# Side-chain replacements in an antibody against a SiaC family protein

The target is a SiaC family regulatory phosphoprotein domain-containing protein from Chloracidobacterium.

Target sequence: MQTLYIEKTKATPRIAFDAATGILNMEGDSYPENAMHFYQPVLDWLSLYLIESFTPITLNFRLDYFNTSSSKCIITILEMVEHAVKAGRTVTLNWHYYEDDDDMREHGEEFAEDFSIPFKFVAIPS

Starting antibody Fv, numbered sequentially along each chain: VH: QVQLVQSGAEVKKPGASVKVSCKGSGYTFTDHAMHWVRQAPGQRLEWIGEIYPDIGIIKYNQKFKGRVTLTVDISASTAYMELSSLRSEDTAVYYCARADYPPSVLVFDIWGQGTLVTVSS VL: DVVMTQSPLSLPVTPGEPASISCRSSQSLVEFNGTPYLNWYLQKPGQSPQLLIYGISNRYSGVPDRFSGSGSGTDFTLKISRVEAEDVGVYYCMQTYGKPKTFGQGTKVEIK

Here is the predicted structure of the unmutated complex.
């Protein structure tokens, strides 16, 4: 299964999902005009990956900003991964945030409350 | 031709404020974040903050939060940096810099010519 | 803040000879499978900074191939294979991993 790679832009994150290692990276800002259009390839890839592999997953999020429509797509990603966790797959989610960004930390904490995925909170120096 | 043109040099007294302008031309102003960087005499470059003209998000270096205000006038393709409560150590050349992502890496691809702000009593 | 330390701070070079500039960060700049948070800028005399190298090793458009960047983790190097008169100025490394974004002290390259 090929790596999913999408270049970072001002308005959309870098996506680097590696099926061989189970390391799934998302980094940057997310406010595309059409969030579903941007995220659909991500959701399609992940749907296939979760069927074809049982390798442990490391999810790395480093989002400096995301809008409401992107948040809905992120929730969909987390719902898909939570089903895998409940089926016995090992998953760790590393939520990165700048030390002075209370809002981004709070967003991660809100997600962690809603899902049974193990979260680790990683402070980035600021 | 992509270009950032800044306002002219300023001399200020301690405690005053200064507002530096940066006019962009040759590109779509709202497609790029604008950053501000300063260089005190004999010192390294120091990042002040950034503004996203399209969505109005502003991020500051904590060192300047409370003293710096970043704004834009989209219709004039102009960014502004205002620094208040000036001290002698704020004497520096102030630059605006356009952000870009070739590929996926934040860079400052175009810089303004710089604005010397001198703070003296 | 992530502290960037350059060495040397002054680098006189004979024309046609190589030059090497070191940059060290107080924290690793390579996360998410080698995400490259390190750039190099040149400030020629009387000019604003200009981008040379982005993402550790990528030459920006129009930059001559005598410039090269390398490194990983906390240690980074800019090399000039043969210094020319137009290469004089102050070279800065810059990290974009942390906030604030920070620069090295600068390395002044000059012809001796």
């Amino acid at each position: 299964m090929q790596t999913l790679y999408i270049e970072k832009t001002k308005a959309t994150p870098r996506i680097a999902f590696d099926a061989a290692t189970g390391i799934l990276n998302m980094e940057g800002d997310s406010y595309p005009e059409n969030a579903m259009h941007f995220y659909q390839p991500v959701l399609d890839w992940l749907s296939l990956y979760l069927i074809e592999s049982f390798t442990p997953i490391t999810l790395n999020f480093r989002l400096d900003y995301f809008n409401t429509s992107s948040s809905k797509c992120i929730i969909t990603i987390l719902e898909m991964v939570e089903h895998a966790v409940k089926a016995g797959r090992t998953v760790t989610l590393n939520w990165h945030y700048y030390e002075d960004d209370d809002d981004m930390r709070e967003h991660g904490e809100e997600f962690a409350e809603d899902f049974s995925i193990p979260f680790k909170f990683v402070a980035i120096p600021s | 031709q992509v270009q950032l043109v800044q306002s002219g040099a300023e001399v200020k007294k301690p405690g005053a404020s200064v507002k530096v302008s940066c006019k962009g031309s040759g590109y779509t102003f709202t497609d790029h974040a604008m950053h501000w960087v300063r260089q005190a005499p004999g010192q390294r470059l120091e990042w002040i903050g950034e503004i996203y003209p399209d969505i109005g998000i502003i991020k500051y270096n904590q060192k300047f939060k409370g003293r710096v205000t970043l704004t834009v006038d989209i219709s004039a393709s102009t960014a502004y940096m205002e620094l208040s409560s000036l001290r002698s150590e704020d004497t520096a050349v102030y630059y605006c810099a356009r952000a870009d992502y070739p590929p996926s890496v934040l860079v400052f691809d175009i810089w303004g010519q710089g604005t010397l702000v001198t703070v003296s009593s | 803040d992530v502290v960037m330390t350059q060495s040397p701070l002054s680098l006189p070079v004979t024309p046609g000879e190589p030059a090497s500039i070191s940059c060290r960060s107080s924290q690793s700049l390579v996360e998410f499978n080698g995400t490259p948070y390190l750039n190099w800028y040149l400030q020629k005399p009387g000019q604003s900074p200009q981008l040379l190298i982005y993402g550790i090793s990528n030459r920006y458009s129009g930059v001559p191939d005598r410039f090269s960047g390398s490194g990983s983790g906390t240690d980074f190097t800019l090399k000039i294979s043969r210094v020319e008169a137009e290469d004089v100025g102050v070279y800065y490394c810059m990290q974009t991993y942390g906030k604030p974004k920070t620069f090295g002290q600068g390395t002044k390259v000059e012809i001796k």

All structures and binding changes described here are computational predictions, not experimental observations.

1. The first design combines VH S104W with VL K99F and is predicted to bind far more weakly than the start, which remains the incumbent. VH Ser104 hydrogen-bonds to target Glu7 and the Lys8 backbone, while VL Lys99 forms a salt bridge with target Asp100. The aromatic replacements remove a small hydroxyl side chain and a positive charge. Either loss could matter, but the variant cannot be placed reliably on the target.

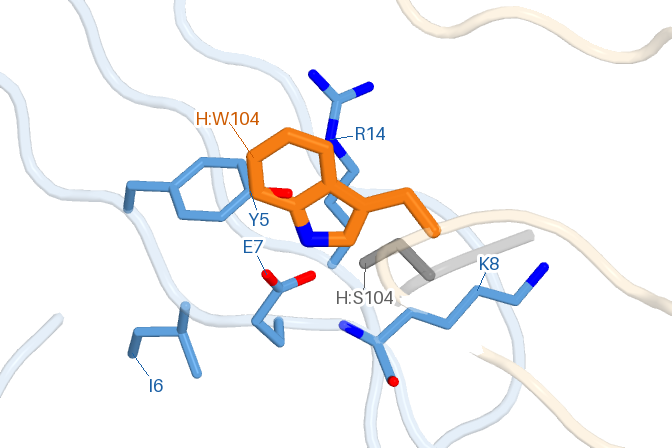
VH S104W is overlaid on the incumbent's pose near target Glu7, Lys8 and Arg14, with the old side chain gray, the new one orange and target residues blue. Here and below, any dashes link polar atoms that lie close in one sampled model; the text follows the consensus of the predictions, so the two can differ.

2. With VH I55A and VL K99Y, the modelled interface deteriorates sharply. In the incumbent, VH Ile55 rests against target Tyr31 and Tyr65, and VL Lys99 lies along target Tyr98 and Ser126 while pairing with Asp100. Alanine offers less hydrophobic surface and tyrosine cannot keep the salt bridge, although no dependable complex emerges to confirm either explanation.

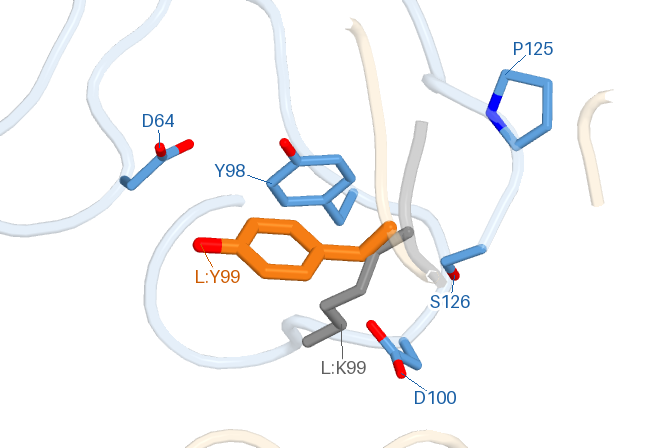
VL K99Y is overlaid on the incumbent's pose beside target Tyr98, Asp100 and Ser126.

3. VH D54Y together with VL P100I is predicted to impair binding severely. VH Asp54 forms a salt bridge with target Lys10 and a hydrogen bond with Tyr31, while VL Pro100 touches target Ser126. Losing the acid or the proline's restraint on CDR-L3 may be responsible, but the variant's binding geometry is uncertain.

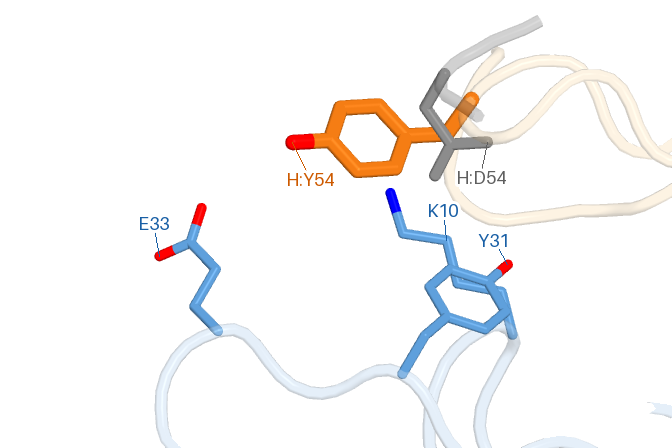
VH D54Y is shown with target Lys10, Tyr31 and Glu33.

4. The single replacement VL G34F is predicted to improve binding greatly. Glycine at this CDR-L1 position makes no lasting contact, whereas phenylalanine lies across the target's strand residues Asn25, Glu27, Asn60, Arg62 and His96. Nearby, VL Asn33 and Thr35 gain hydrogen bonds to target Arg14 and Glu27, respectively, though VH Lys59 loses its salt bridge to target Asp29. Even polar side chains offer surfaces for a ring to rest on, and covering them probably also steadies the loop. This design becomes the incumbent.

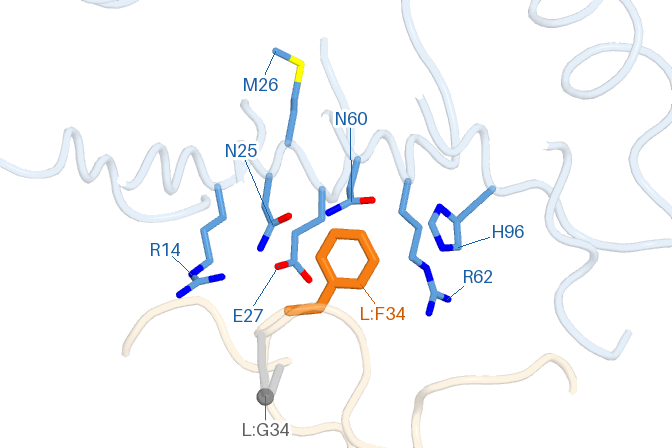
VL G34F is shown among target Asn25, Glu27, Asn60, Arg62 and His96, with the old binder overlaid on the new pose.

5. Pairing VH Y101E with VL F32V leaves predicted binding about the same. VH Glu101 exchanges the tyrosine's packing against target Lys8 for a salt bridge to it. VL Val32 touches target Ile23 instead of Asn60 and His96, and its backbone still hydrogen-bonds to Asn25. These may be even trades or opposing effects that cancel, and neither is kept.

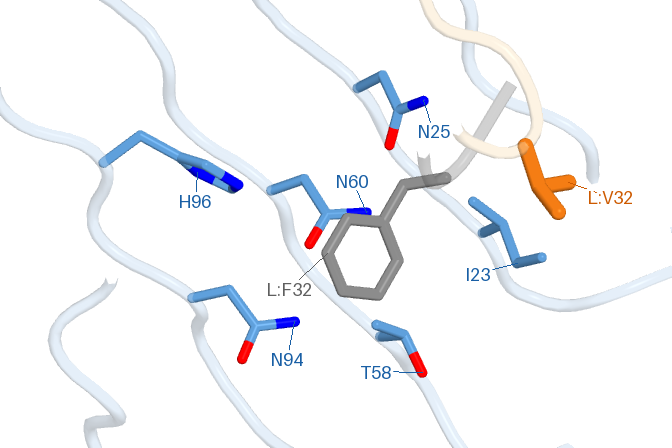
VL F32V is shown with target Ile23, Asn25, Asn60 and His96.

6. A design carrying VL F32N and VL T35Y is predicted to bind more weakly than the incumbent. VL Asn32 still reaches target Asn60 but not His96. VL Tyr35 stays against target Arg14 but gives up the threonine's packing and side-chain hydrogen bond with Glu27. Backbone hydrogen bonds survive at both positions, which suggests that the cost lies in side-chain fit.

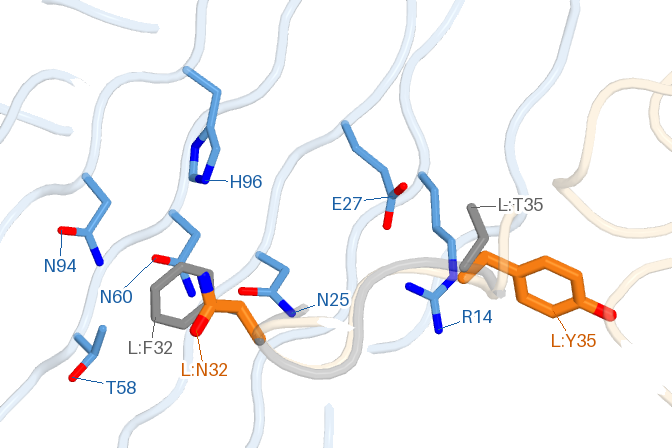
VL F32N and VL T35Y are shown with target Arg14, Glu27, Asn60 and His96.

7. When VH Y52L accompanies VH S104V, the modelled interface deteriorates greatly. VH Tyr52 contacts target Lys10, Asp29 and Tyr31 and hydrogen-bonds to Asp29, whereas leucine retains only the Tyr31 contact. VH Val104 merely grazes the target and lacks the serine's hydrogen bond to the target's Lys8 backbone. Both replacements leave polar groups facing a nonpolar side chain, a plausible source of the loss.

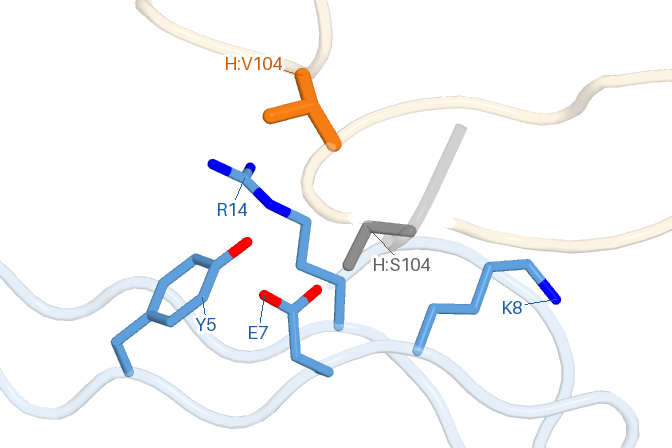
VH S104V is shown with target Tyr5, Glu7, Lys8 and Arg14.

8. VH P103N plus VL N33G is predicted to improve binding. Unlike proline, asparagine has a backbone NH, and the VH Asn103 backbone hydrogen-bonds to target Glu7. VL Gly33 keeps a backbone hydrogen bond to target Arg14 and adds one to Asn25, perhaps because glycine lets the loop turn more freely. VH Lys59 regains its salt bridge to target Asp29, while VL Phe32 and Phe34 leave target His96. The contributions cannot be separated, and both replacements enter the incumbent.

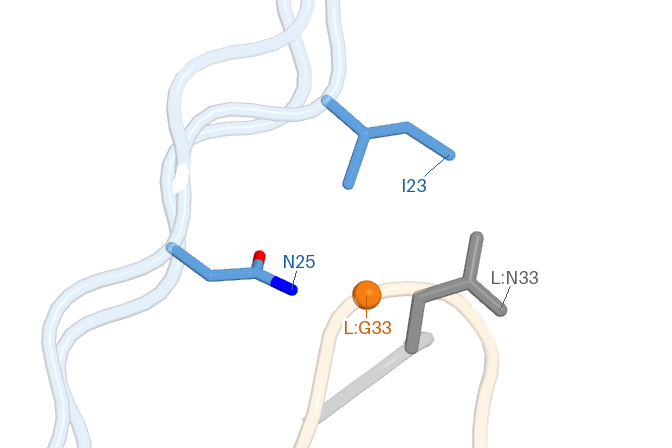
VL N33G is shown with target Ile23 and Asn25.

9. With VH Y52K and VH K59R, the antibody is predicted to bind more tightly. VH Lys52 trades the tyrosine's contacts for salt bridges to target Asp29 and Asp64. VH Lys59 had paired with both acids, whereas arginine concentrates on target Asp64, engaging its side chain and backbone. VH Asp31 also gains a salt bridge to target Lys10. Added positive charge in CDR-H2 seems to suit these acidic loop residues, and the pair is carried forward.

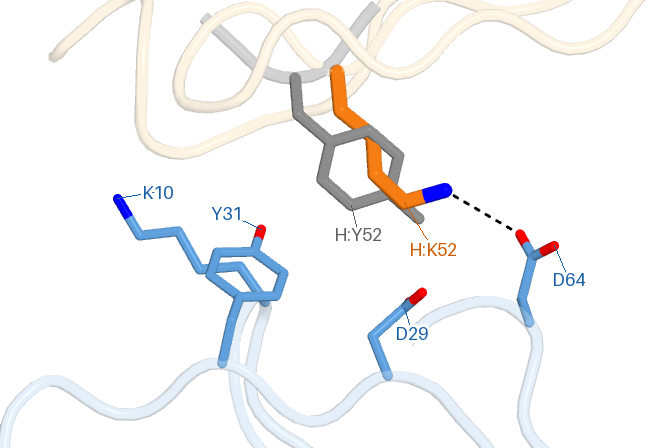
VH Y52K is shown with target Lys10, Asp29, Tyr31 and Asp64.

10. VH D31E makes no appreciable difference to predicted binding, so the incumbent stands. The longer acid touches target Lys10 without keeping the aspartate's salt bridge, and the VH Thr30 backbone loses its hydrogen bond to that lysine. New packing between VH Asp54 and target Lys10 may compensate, or the lost bonds may contribute little.

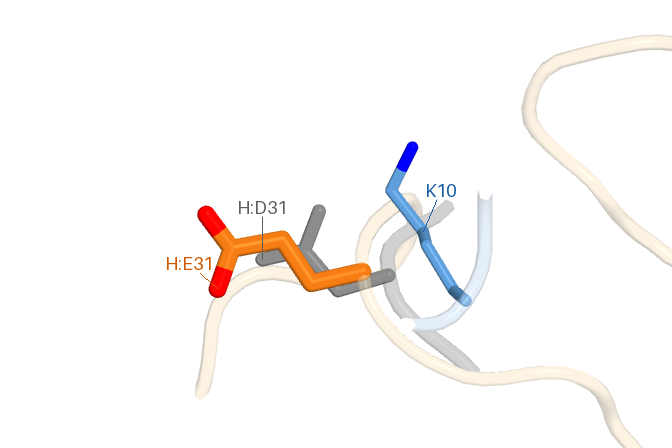
VH D31E is shown beside target Lys10.

11. After VL G98M, the modelled interface deteriorates markedly. The CDR-L3 glycine only brushes the target, while methionine presses against target Ile124 and Pro125. Meanwhile, VL Val2, Gln27 and Tyr97 all lose contact with that proline. The new side chain appears to displace existing packing, so a glycine with little contact does not always mark room to fill.

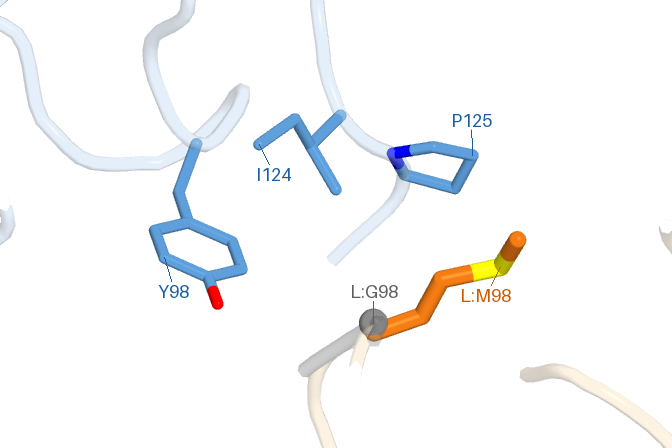
VL G98M is shown with target Tyr98, Ile124 and Pro125.

12. The VL T35I design is predicted to bind about as tightly as the incumbent and is not adopted. Isoleucine, branched like threonine, preserves the packing against target Arg14 and Glu27 and the backbone hydrogen bond to Glu27, so the hydroxyl seems dispensable. VH Lys52 and Arg59 also lose their salt bridges to target Asp64, a caution against treating any one modelled bond as essential.

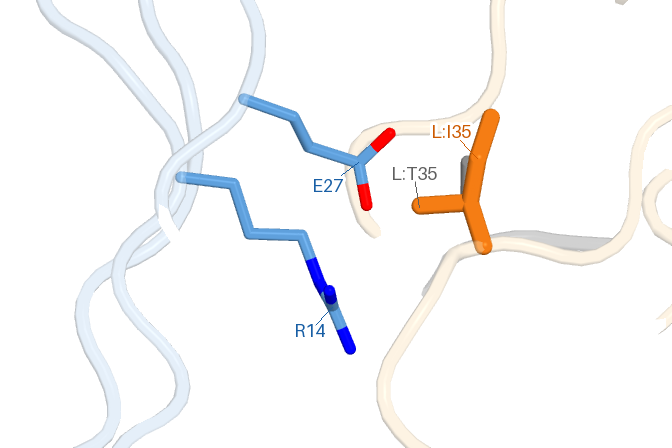
VL T35I is shown with target Arg14 and Glu27.

13. Combining VH I55F and VH S104Q is predicted to impair binding greatly. In the incumbent, VH Ser104 hydrogen-bonds to target Glu7 and the Lys8 backbone and touches Arg14, while VH Ile55 meets target Tyr31 and Tyr65. Both replacements are larger and may crowd these sites, but the complex is too uncertain to assign new contacts.

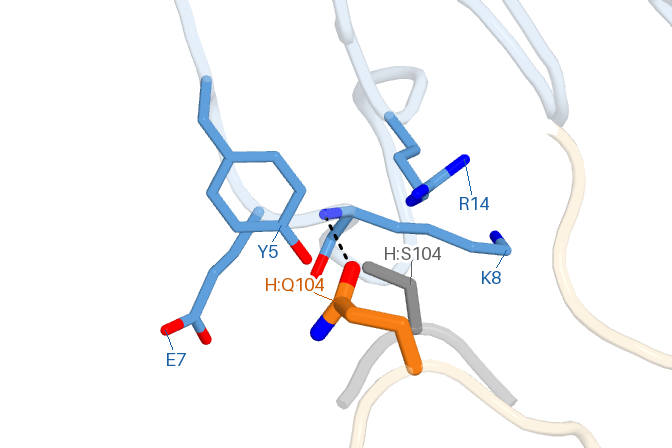
VH S104Q is shown with target Tyr5, Glu7, Lys8 and Arg14.

14. With VL F32I, the modelled interface is essentially as good as before. VL Phe32 now rests on target Thr21 and Ile23, and isoleucine keeps the Ile23 contact along with the backbone hydrogen bond to target Asn25. An aromatic ring appears unnecessary here, though the incumbent retains it.

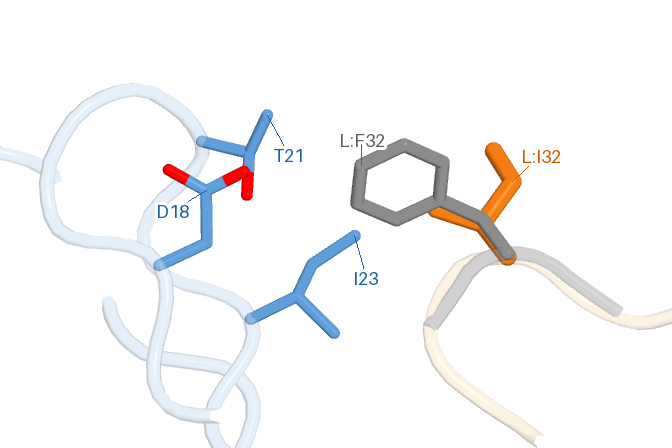
VL F32I is shown with target Asp18, Thr21 and Ile23.

15. VH I55L and VL F34D give a design predicted to bind much more weakly. VH Leu55 still contacts target Tyr31 and Tyr65. VL Asp34 gains a salt bridge to target Arg14 but abandons the ring's packing across Asn25, Glu27, Asn60 and Arg62, and VH Asp31 and Lys52 each lose a salt bridge. Given design 4, removal of the ring is the likelier cause, although the leucine is not tested alone.

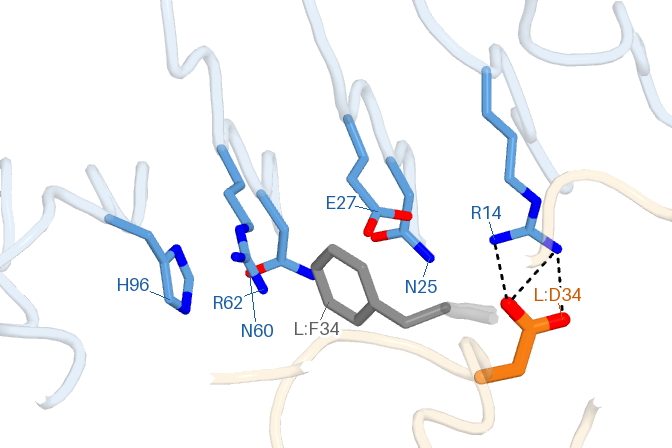
VL F34D is shown with target Arg14, Asn25, Glu27, Asn60 and Arg62.

16. Introducing VH S104T with VL Y97R makes the modelled interface deteriorate steeply. VH Thr104 keeps most of the serine's contacts but loses the side-chain hydrogen bond to target Glu7. VL Arg97 gains a backbone hydrogen bond to target Tyr98, yet forfeits the tyrosine's packing against Ile124 and Pro125 and sits close to target Arg62. Charge repulsion and lost packing are plausible causes, and the threonine may add to the cost.

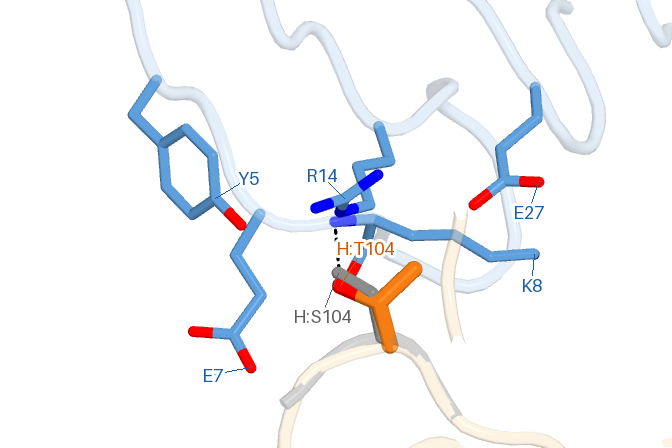
VH S104T is shown with target Glu7, Lys8 and Arg14.

17. VH K52N with VH I57Y is predicted to impair binding. VH Asn52 hydrogen-bonds to target Tyr31 in place of the lysine's salt bridges to Asp29 and Asp64. VH Tyr57 loses the isoleucine's contact with target Tyr65 and scarcely reaches anything else, while VH Asp54 disengages from target Tyr31. Both charge pairing and hydrophobic fit in CDR-H2 seem to suffer.

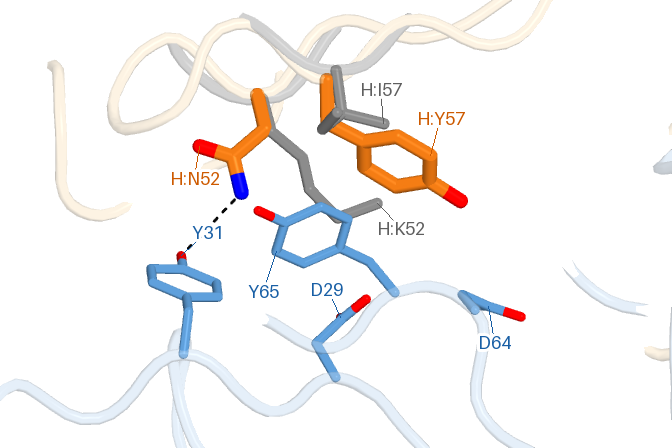
VH K52N and VH I57Y are shown with target Asp29, Tyr31, Asp64 and Tyr65.

The best design overall is design 9, which carries VH Y52K, K59R and P103N with VL N33G and G34F. Its interface is modelled with confidence, and it is predicted to bind far more tightly than the start.

Final sequence: VH: QVQLVQSGAEVKKPGASVKVSCKGSGYTFTDHAMHWVRQAPGQRLEWIGEIKPDIGIIRYNQKFKGRVTLTVDISASTAYMELSSLRSEDTAVYYCARADYPNSVLVFDIWGQGTLVTVSS VL: DVVMTQSPLSLPVTPGEPASISCRSSQSLVEFGFTPYLNWYLQKPGQSPQLLIYGISNRYSGVPDRFSGSGSGTDFTLKISRVEAEDVGVYYCMQTYGKPKTFGQGTKVEIK

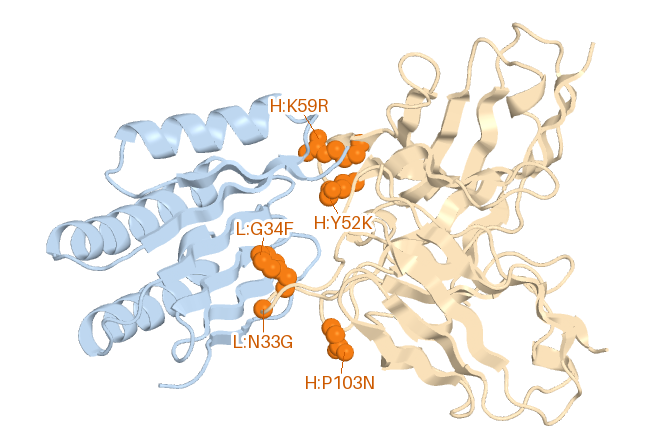
The final complex is shown with the target pale blue, the binder pale orange and the side chains that differ from the start as orange spheres.

Against this target, the predictions most clearly favor an aromatic ring at VL position 34, covering target Asn25, Glu27, Asn60 and Arg62. Beside it, VL Gly33, favored jointly with VH Asn103, supplies backbone hydrogen bonds, and VL positions 32 and 35 each tolerate isoleucine. In CDR-H2, they favor basic residues at VH 52 and 59 facing target Asp29 and Asp64, an acid at VH 54 for target Lys10, and isoleucines at VH 55 and 57 against target Tyr65.

On the evidence of paired replacements, the predictions also favor keeping the small, polar VH Ser104 by target Glu7 and Lys8, the aromatic VL Tyr97 against target Ile124 and Pro125, and the positive VL Lys99 by target Asp100. They argue against bulk at VL 98 and, less directly, against large or nonpolar residues at VH 104, an acid at VL 34, and a positive charge at VL 97 near target Arg62.